# Swapping side chains on a minibinder for a carboxymuconolactone decarboxylase family protein

The target was a carboxymuconolactone decarboxylase family protein from Desulfovibrio.

Target sequence: MSESQVELKESIGASWAQYRERMPEFAQAYDAIAAEAYAGGSIGAKHKRLMALCAAMIKGCRACILYQADNAIEQGATLDEFLETIAVATALGGTMGAAEATRLMQFLEERGMLD

Starting binder sequence: DDYYEFFKDFDEDFLKRMFKLFKLLNKKFKGKNFFYYLFKGSPEAYAAQQAFAESGDEEDFYEFLYYFFKYYPFDYDDYYQ

Computed backbone of the complex, before any changes:
């Protein structure tokens, strides 16, 4: 089985989609909460995604790391901004933060962000 | 000198990812005080980080990682549930 982070994200997404099809009203409510939380306001949309990404690394949520990184890329986050986010996760979470950040680094590499 | 032996049974892909990560962080924070403050409580970890940042060598990386894990140990029981 591949250890690709892009493929892992796709696999998780497919399973999530199946759940959402069975629970459409829950999915709609869940999306509405996310839309309100991540909309740009006093804090821009990009920075909200980097905040969420940092929280995901601290929590050790594998799926969260991949989805928030993907959304941060969509919002124009740069490698420098990802590295600063990782630095925050390392400062707060120590080795656990750094270890979870290695998943992020692999995802960024697969997306061509490291070169 | 025997720091590699400490990590002998670790997942090789994990160690490679940590190596890559800290090479990038070392470059990003070159000339900054981030690592100084991160390792203020462990002169050994800071010295090893600086040696690794300068050399890029795997041997220095394993010494750095050893002191990093010693100063910031992986301990699931230390995290609040």
């Amino acid at each position: 089985m591949s250890e690709s982070q892009v493929e892992l994200k796709e696999s998780i997404g497919a399973s999530w989609a199946q759940y959402r099809e069975r629970m459409p009203e829950f999915a709609q409510a869940y999306d509405a909460i996310a839309a309100e939380a991540y909309a740009g306001g006093s804090i821009g949309a990009k920075h909200k995604r980097l905040m969420a990404l940092c929280a995901a690394m601290i929590k050790g949520c594998r799926a969260c790391i991949l989805y928030q990184a993907d959304n941060a890329i969509e919002q124009g986050a740069t490698l420098d901004e990802f590295l600063e986010t990782i630095a925050v996760a390392t400062a707060l979470g120590g080795t656990m933060g750094a270890a979870e950040a290695t998943r992020l680094m692999q995802f960024l590499e697969e997306r061509g962000m490291l070169d | 000198d025997d720091y590699y032996e400490f990590f002998k049974d670790f997942d090789e892909d994990f160690l490679k990812r940590m190596f890559k990560l800290f090479k990038l962080l070392n470059k990003k924070f070159k000339g900054k005080n981030f690592f100084y403050y991160l390792f203020k409580g462990s002169p050994e970890a800071y010295a090893a980080q600086q040696a690794f940042a300068e050399s890029g060598d795997e041997e220095d990386f394993y010494e750095f990682l050893y002191y990093f894990f010693k100063y910031y140990p992986f301990d699931y029981d230390d995290y609040y549930q």

All structures and effects described here were computed by a prediction model, not measured, and real binding may differ.

1. The first step swapped binder Phe68 to Tyr, Phe74 to Arg and Tyr79 to Phe, and the model predicted impaired binding. In the starting design, which served as the baseline, these rings covered a target patch made of Thr95, Met96, Ala98 and Ala99. The variant could not be placed reliably. A charged arginine may have suited that mostly nonpolar patch poorly, though the swaps were not tested separately.

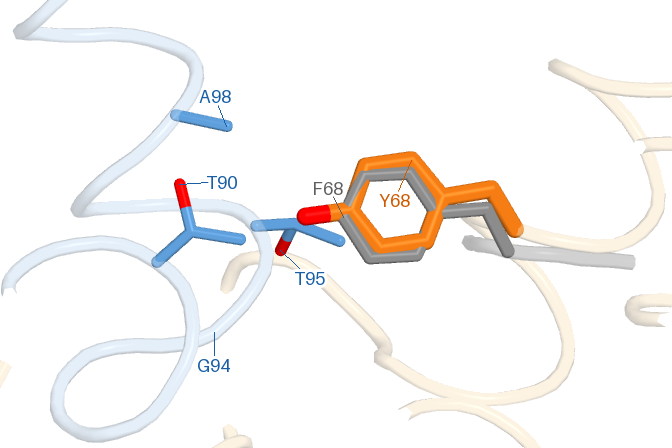
Binder Phe68 to Tyr, with the old side chain in gray, the new one in orange, and target Thr90, Gly94, Thr95 and Ala98 in blue. The close-ups each come from a single predicted structure, whose polar contacts are dashed; the discussion ignores those that don't recur across predictions.

2. From what the model said, swapping binder Phe14 to Tyr, Leu21 to Phe and Phe69 to Gln likely diminished binding a great deal. Leu21 had nestled among target Ile86, Ala98 and Met105, while Phe14 met target Ala99 and Phe69 met target Thr95. No trustworthy complex emerged. A ring at position 21 might have been too bulky, and the other swaps added polarity to nonpolar contacts.

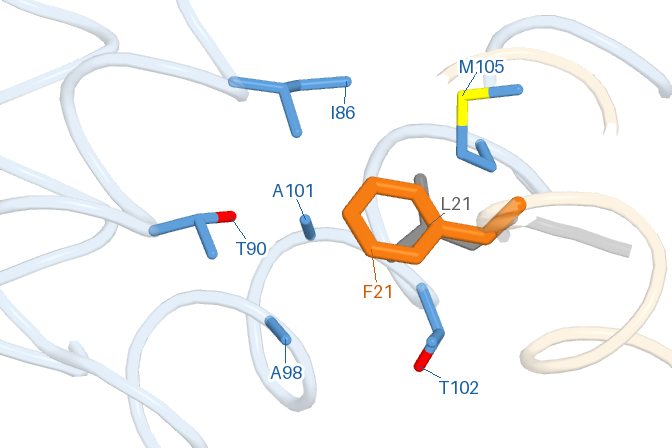
Binder Leu21 to Phe, among target Ile86, Ala98, Ala101 and Met105.

3. Swapping binder Leu25 to Ile and Phe29 to Lys seemed to hurt predicted binding badly. The original residues had rested on target Ile86 and Ala87, respectively, and the new contacts were uncertain. Isoleucine branches near the backbone and favors helices less than leucine, while lysine trades a flat ring for a flexible, charged chain. Either could have loosened the fit.

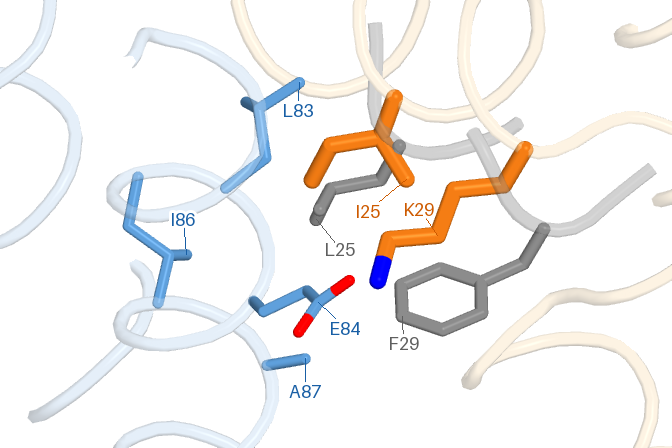
Binder Leu25 to Ile and Phe29 to Lys, beside target Leu83, Glu84, Ile86 and Ala87.

4. It would seem that binder Phe34 to Val left the modelled affinity lower. Phe34 had reached from the binder's third helix to target Ala87. Although the variant had no dependable placement, this lone swap tied the loss to position 34. Valine was probably too short to fill the space beside a small alanine.

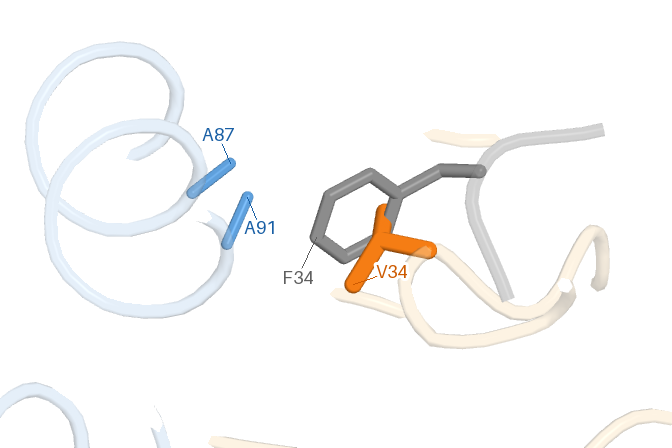
Binder Phe34 to Val, near target Ala87 and Ala91.

5. For binder Phe34 to Val, Tyr72 to Phe and Tyr79 to Asn, the model's output was weaker binding. Tyr72 had lain against target Gly94 and Thr95, with a backbone hydrogen bond to the latter, and Tyr79 had touched target Met96. The new arrangement was unresolved. Since the valine had been unfavorable alone, this step said little about its companions.

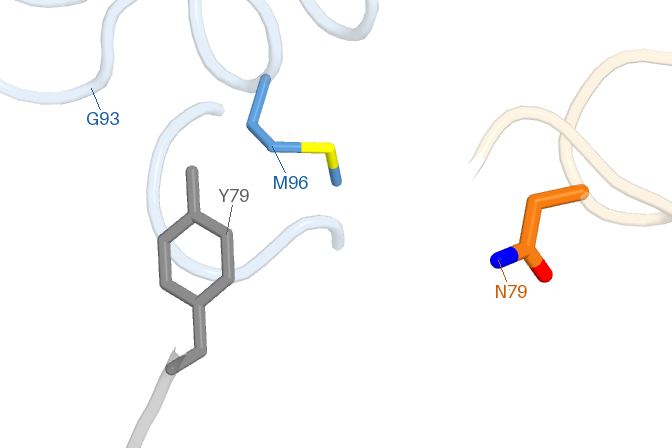
Binder Tyr79 to Asn near target Gly93 and Met96, with the variant laid onto the earlier design's pose.

6. According to the model, binder Arg17 to Leu, Leu21 to Tyr and Phe34 to Leu likely cut binding sharply. Arg17 had hydrogen-bonded to target Thr102 and leaned on target Gln106, and a leucine side chain cannot form such a bond. The model settled on no clear complex. As in step 2, a ring at binder position 21 accompanied a large loss, suggesting crowding without proving it.

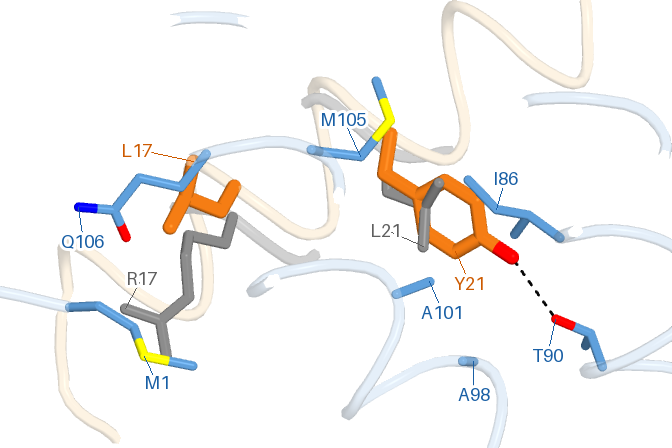
Binder Leu21 to Tyr and Arg17 to Leu, with target Ile86, Ala98, Met105 and Gln106.

7. Binder Met18 to Gln, Leu24 to Phe and Phe68 to Tyr seemed, in the prediction, to do binding serious harm. Met18 had sat against target Ala98 and Thr102, and Leu24 against target Met105 and Leu114. Where the replacements lay was unclear. Added polarity around target Ala98, which binder Phe68 also touched, was one plausible cause, and extra bulk at binder position 24 was another.

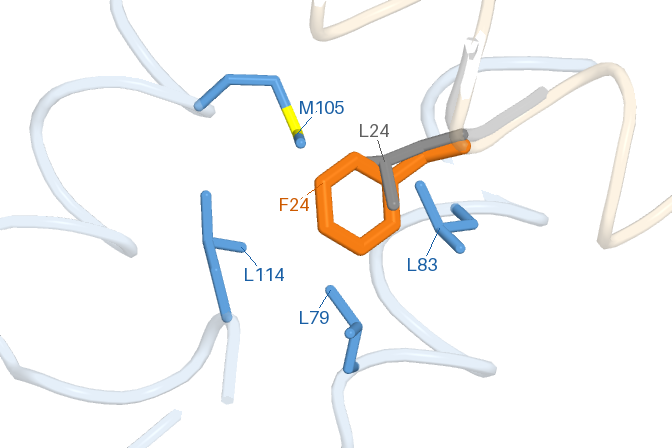
Binder Leu24 to Phe, among target Leu79, Leu83, Met105 and Leu114.

8. Binder Phe34 to Ile and Phe68 to Arg appeared to leave the computed affinity far lower. The swaps removed the rings that had covered target Ala87, Thr95 and Ala98, and no convincing binding mode remained. Burying arginine without an acidic partner is costly, which may have compounded the loss of reach at binder position 34.

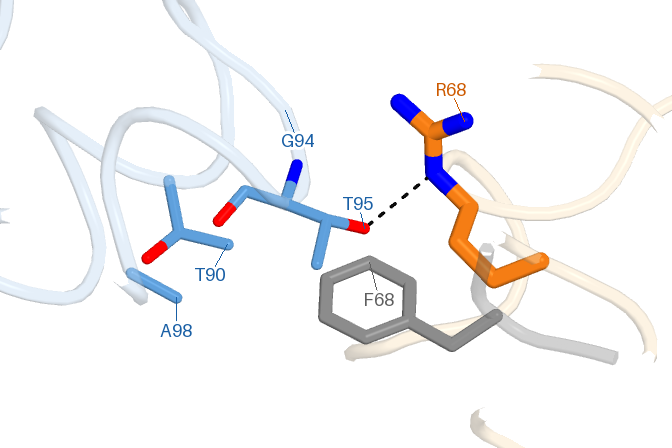
Binder Phe68 to Arg, facing target Thr90, Gly94, Thr95 and Ala98.

9. Given binder Phe29 to Glu, Tyr76 to Phe and Tyr79 to Phe, the model predicted severely impaired binding. Phe29 had contacted target Ala87 and Tyr79 target Met96, while Tyr76 had no consistent partner. The variant's position was too uncertain to interpret. Both a positive and a negative charge at binder position 29 had now accompanied large losses, hinting that the site preferred an uncharged ring. The starting design remained the baseline.

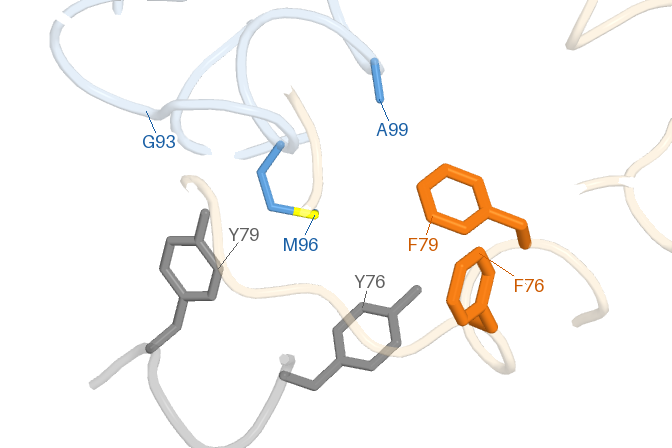
Binder Tyr79 to Phe and Tyr76 to Phe near target Gly93, Met96 and Ala99, with the variant laid onto the earlier design's pose.

10. From what the model said, binder Phe29 to Tyr likely enhanced binding. The new ring still rested on target Ala87, and nearby binder Leu25 gained contact with target Leu83. Tyrosine preserved the aromatic surface and may have let the helix settle more snugly. Its hydroxyl showed no hydrogen bond to the target, so the contacts explained the gain only partly. This design became the baseline.

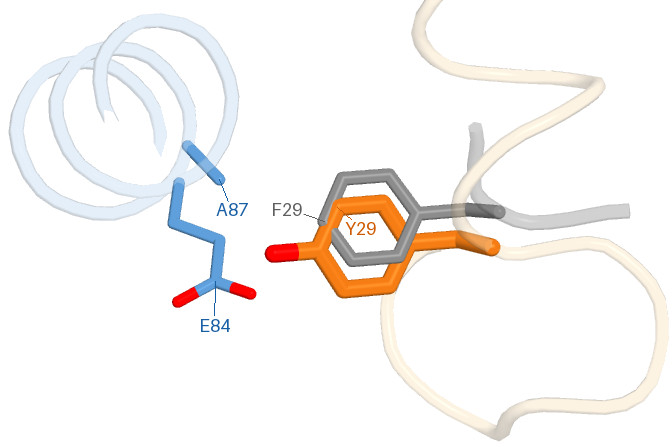
Binder Phe29 to Tyr, beside target Glu84 and Ala87.

11. Swapping binder Lys28 to His and Tyr79 to Phe seemed to help predicted binding. Lysine's salt bridges to target Asp80 and Glu84 gave way to a histidine that hydrogen-bonded to both and lay against them. In the baseline, Tyr79 had sat on target Ala99, Glu100 and Arg103, hydrogen-bonding to the Ala99 backbone and to target Thr102. Phe79 lost those bonds but kept the packing, adding target Met96 and a backbone hydrogen bond with Arg103. A closer fit at either site may have outweighed the lost polar interactions. Both swaps were carried forward.

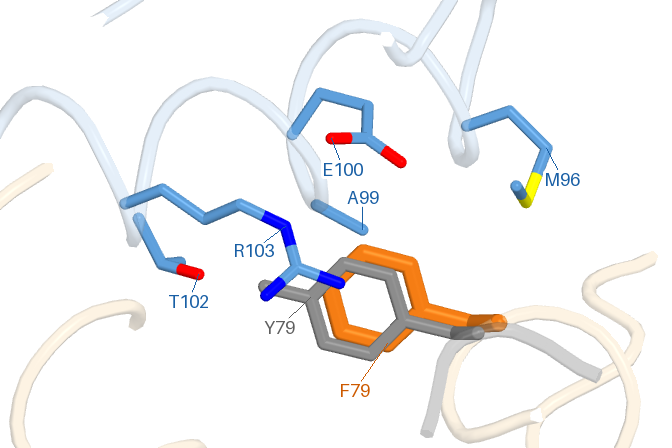
Binder Tyr79 to Phe, with target Met96, Ala99, Glu100, Thr102 and Arg103.

12. It would seem that binder Phe14 to Val, Tyr29 to Gln and Tyr72 to Leu left the expected affinity much lower. Phe14 had covered target Ala99 and Thr102, Tyr29 target Ala87, and Tyr72 target Gly94 and Thr95. The model could not position the variant with confidence. Each swap took a ring away from small target residues, which probably needed a broad partner to pack against.

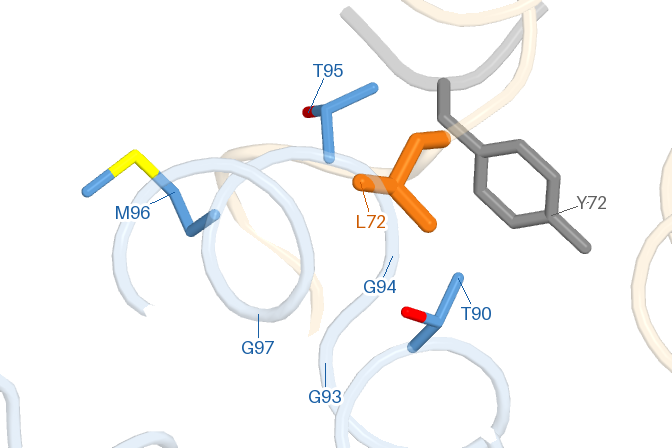
Binder Tyr72 to Leu near target Gly93, Gly94, Thr95 and Met96, with the variant laid onto the earlier design's pose.

13. For binder Phe6 to Tyr, Arg17 to Thr and Tyr80 to Leu, the model predicted improved binding. Thr17 gave up arginine's salt bridge to target Glu109, but stayed against target Thr102 and Gln106, hydrogen-bonded to the latter and reached target Met105. Leu80 made a backbone hydrogen bond with target Arg62, where Tyr80 had made no lasting contact. Position 6 had no stable partner before or after. Elsewhere, binder Asp78 gained contact with target Met96, while binder Lys20 and Tyr72 lost target Leu114 and Gly94, respectively. Compact threonine may have fitted the target helix better, but no swap was isolated. All three joined the baseline.

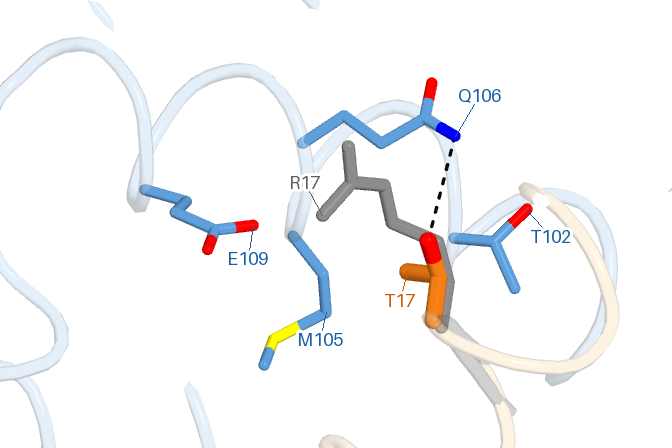
Binder Arg17 to Thr, alongside target Thr102, Met105, Gln106 and Glu109.

14. By the model's account, binder Met18 to Ser, Pro73 to Ser and Phe74 to Tyr likely diminished binding greatly. Ser18 lost target Ala98 and only grazed target Thr102. The ring at position 74 left target Thr95, Met96 and Ala99 for target Gly93 and Gly94. Ser73 hydrogen-bonded to target Thr95, as proline's backbone had, and binder Asp13 gained a bond to target Ser2, but binder Thr17, His28 and Tyr72 lost hydrogen bonds to target Gln106, Asp80 and Thr95, respectively. Losing methionine's bulk and proline's stiffness may have unsettled the whole interface.

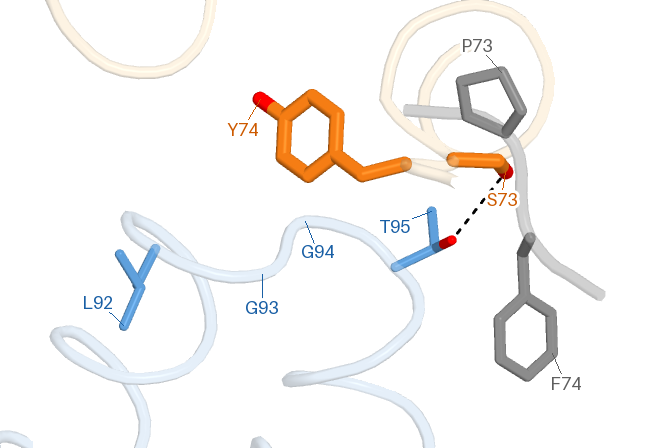
Binder Phe74 to Tyr and Pro73 to Ser near target Leu92, Gly93, Gly94 and Thr95, with the old binder laid onto the new pose.

15. Binder Phe34 to Asp, Phe68 to Ser and Phe79 to Tyr seemed to hurt modelled binding severely. Asp34 let go of target Ala87, which binder Phe35 picked up. Ser68 offered a hydrogen bond to target Thr95 in place of a ring spanning target Thr95 and Ala98, and binder Tyr72 lost its hold on that threonine. Tyr79 regained its bond to target Thr102 but left target Met96. The new polar contacts apparently could not replace the missing aromatic packing.

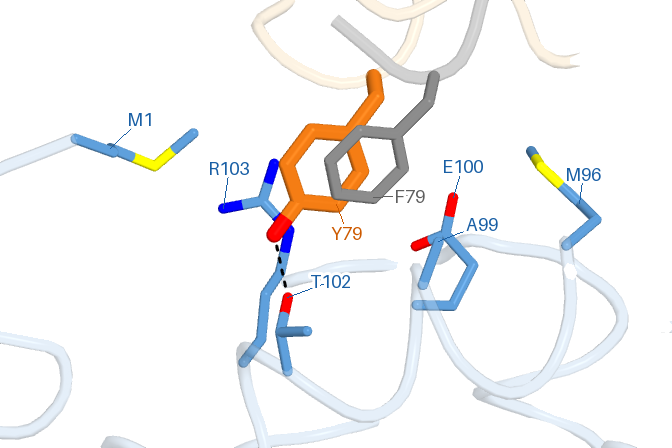
Binder Phe79 to Tyr, with target Met1, Met96, Ala99, Glu100, Thr102 and Arg103.

16. Binder Asp13 to Tyr and Phe22 to Val appeared to leave the predicted affinity lower. Asp13 had only brushed target Met1, Ser2 and Gln106, whereas tyrosine settled against Gln106. However, Val22 no longer reached target Ala98, and binder Met18 lost that contact too. A gap around the alanine probably cost more than the tyrosine added, and the baseline stood.

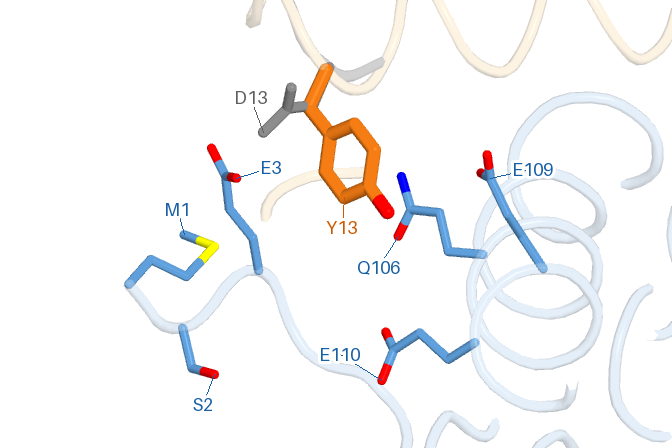
Binder Asp13 to Tyr, near target Met1, Ser2, Gln106 and Glu109.

The best design came from step 13 and was predicted to bind far better than the start. It carried Phe6 to Tyr, Arg17 to Thr, Lys28 to His, Phe29 to Tyr, Tyr79 to Phe and Tyr80 to Leu.

Final binder sequence: DDYYEYFKDFDEDFLKTMFKLFKLLNKHYKGKNFFYYLFKGSPEAYAAQQAFAESGDEEDFYEFLYYFFKYYPFDYDDFLQ

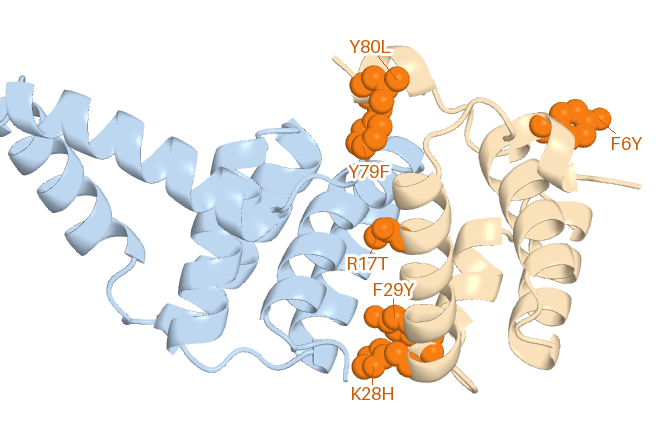
The whole final complex, with the target in pale blue, the binder in pale orange and the side chains that differ from the start as orange spheres.

Overall, the predictions favored large, mostly nonpolar side chains against the target's small residues. On the binder, that meant Tyr29 and Phe34 over target Ala87, and Phe14, Met18, Phe22, Phe68, Phe69, Tyr72, Phe74 and Phe79 around the target stretch from Thr95 to Ala99. Binder leucines 21, 24 and 25 covered target Leu83, Ile86 and Met105. Polar groups were favored where they had partners: binder His28 with target Asp80 and Glu84, binder Thr17 with target Gln106, and binder Lys20 with target Glu109.

The predictions disfavored shrinking the binder's rings at positions 22 and 34, placing charges at 29, 34, 68 or 74, making 18 polar, or putting rings at 21 or 24. Only Phe34 to Val and Phe29 to Tyr were tested alone, so the other preferences were inferred from groups of swaps.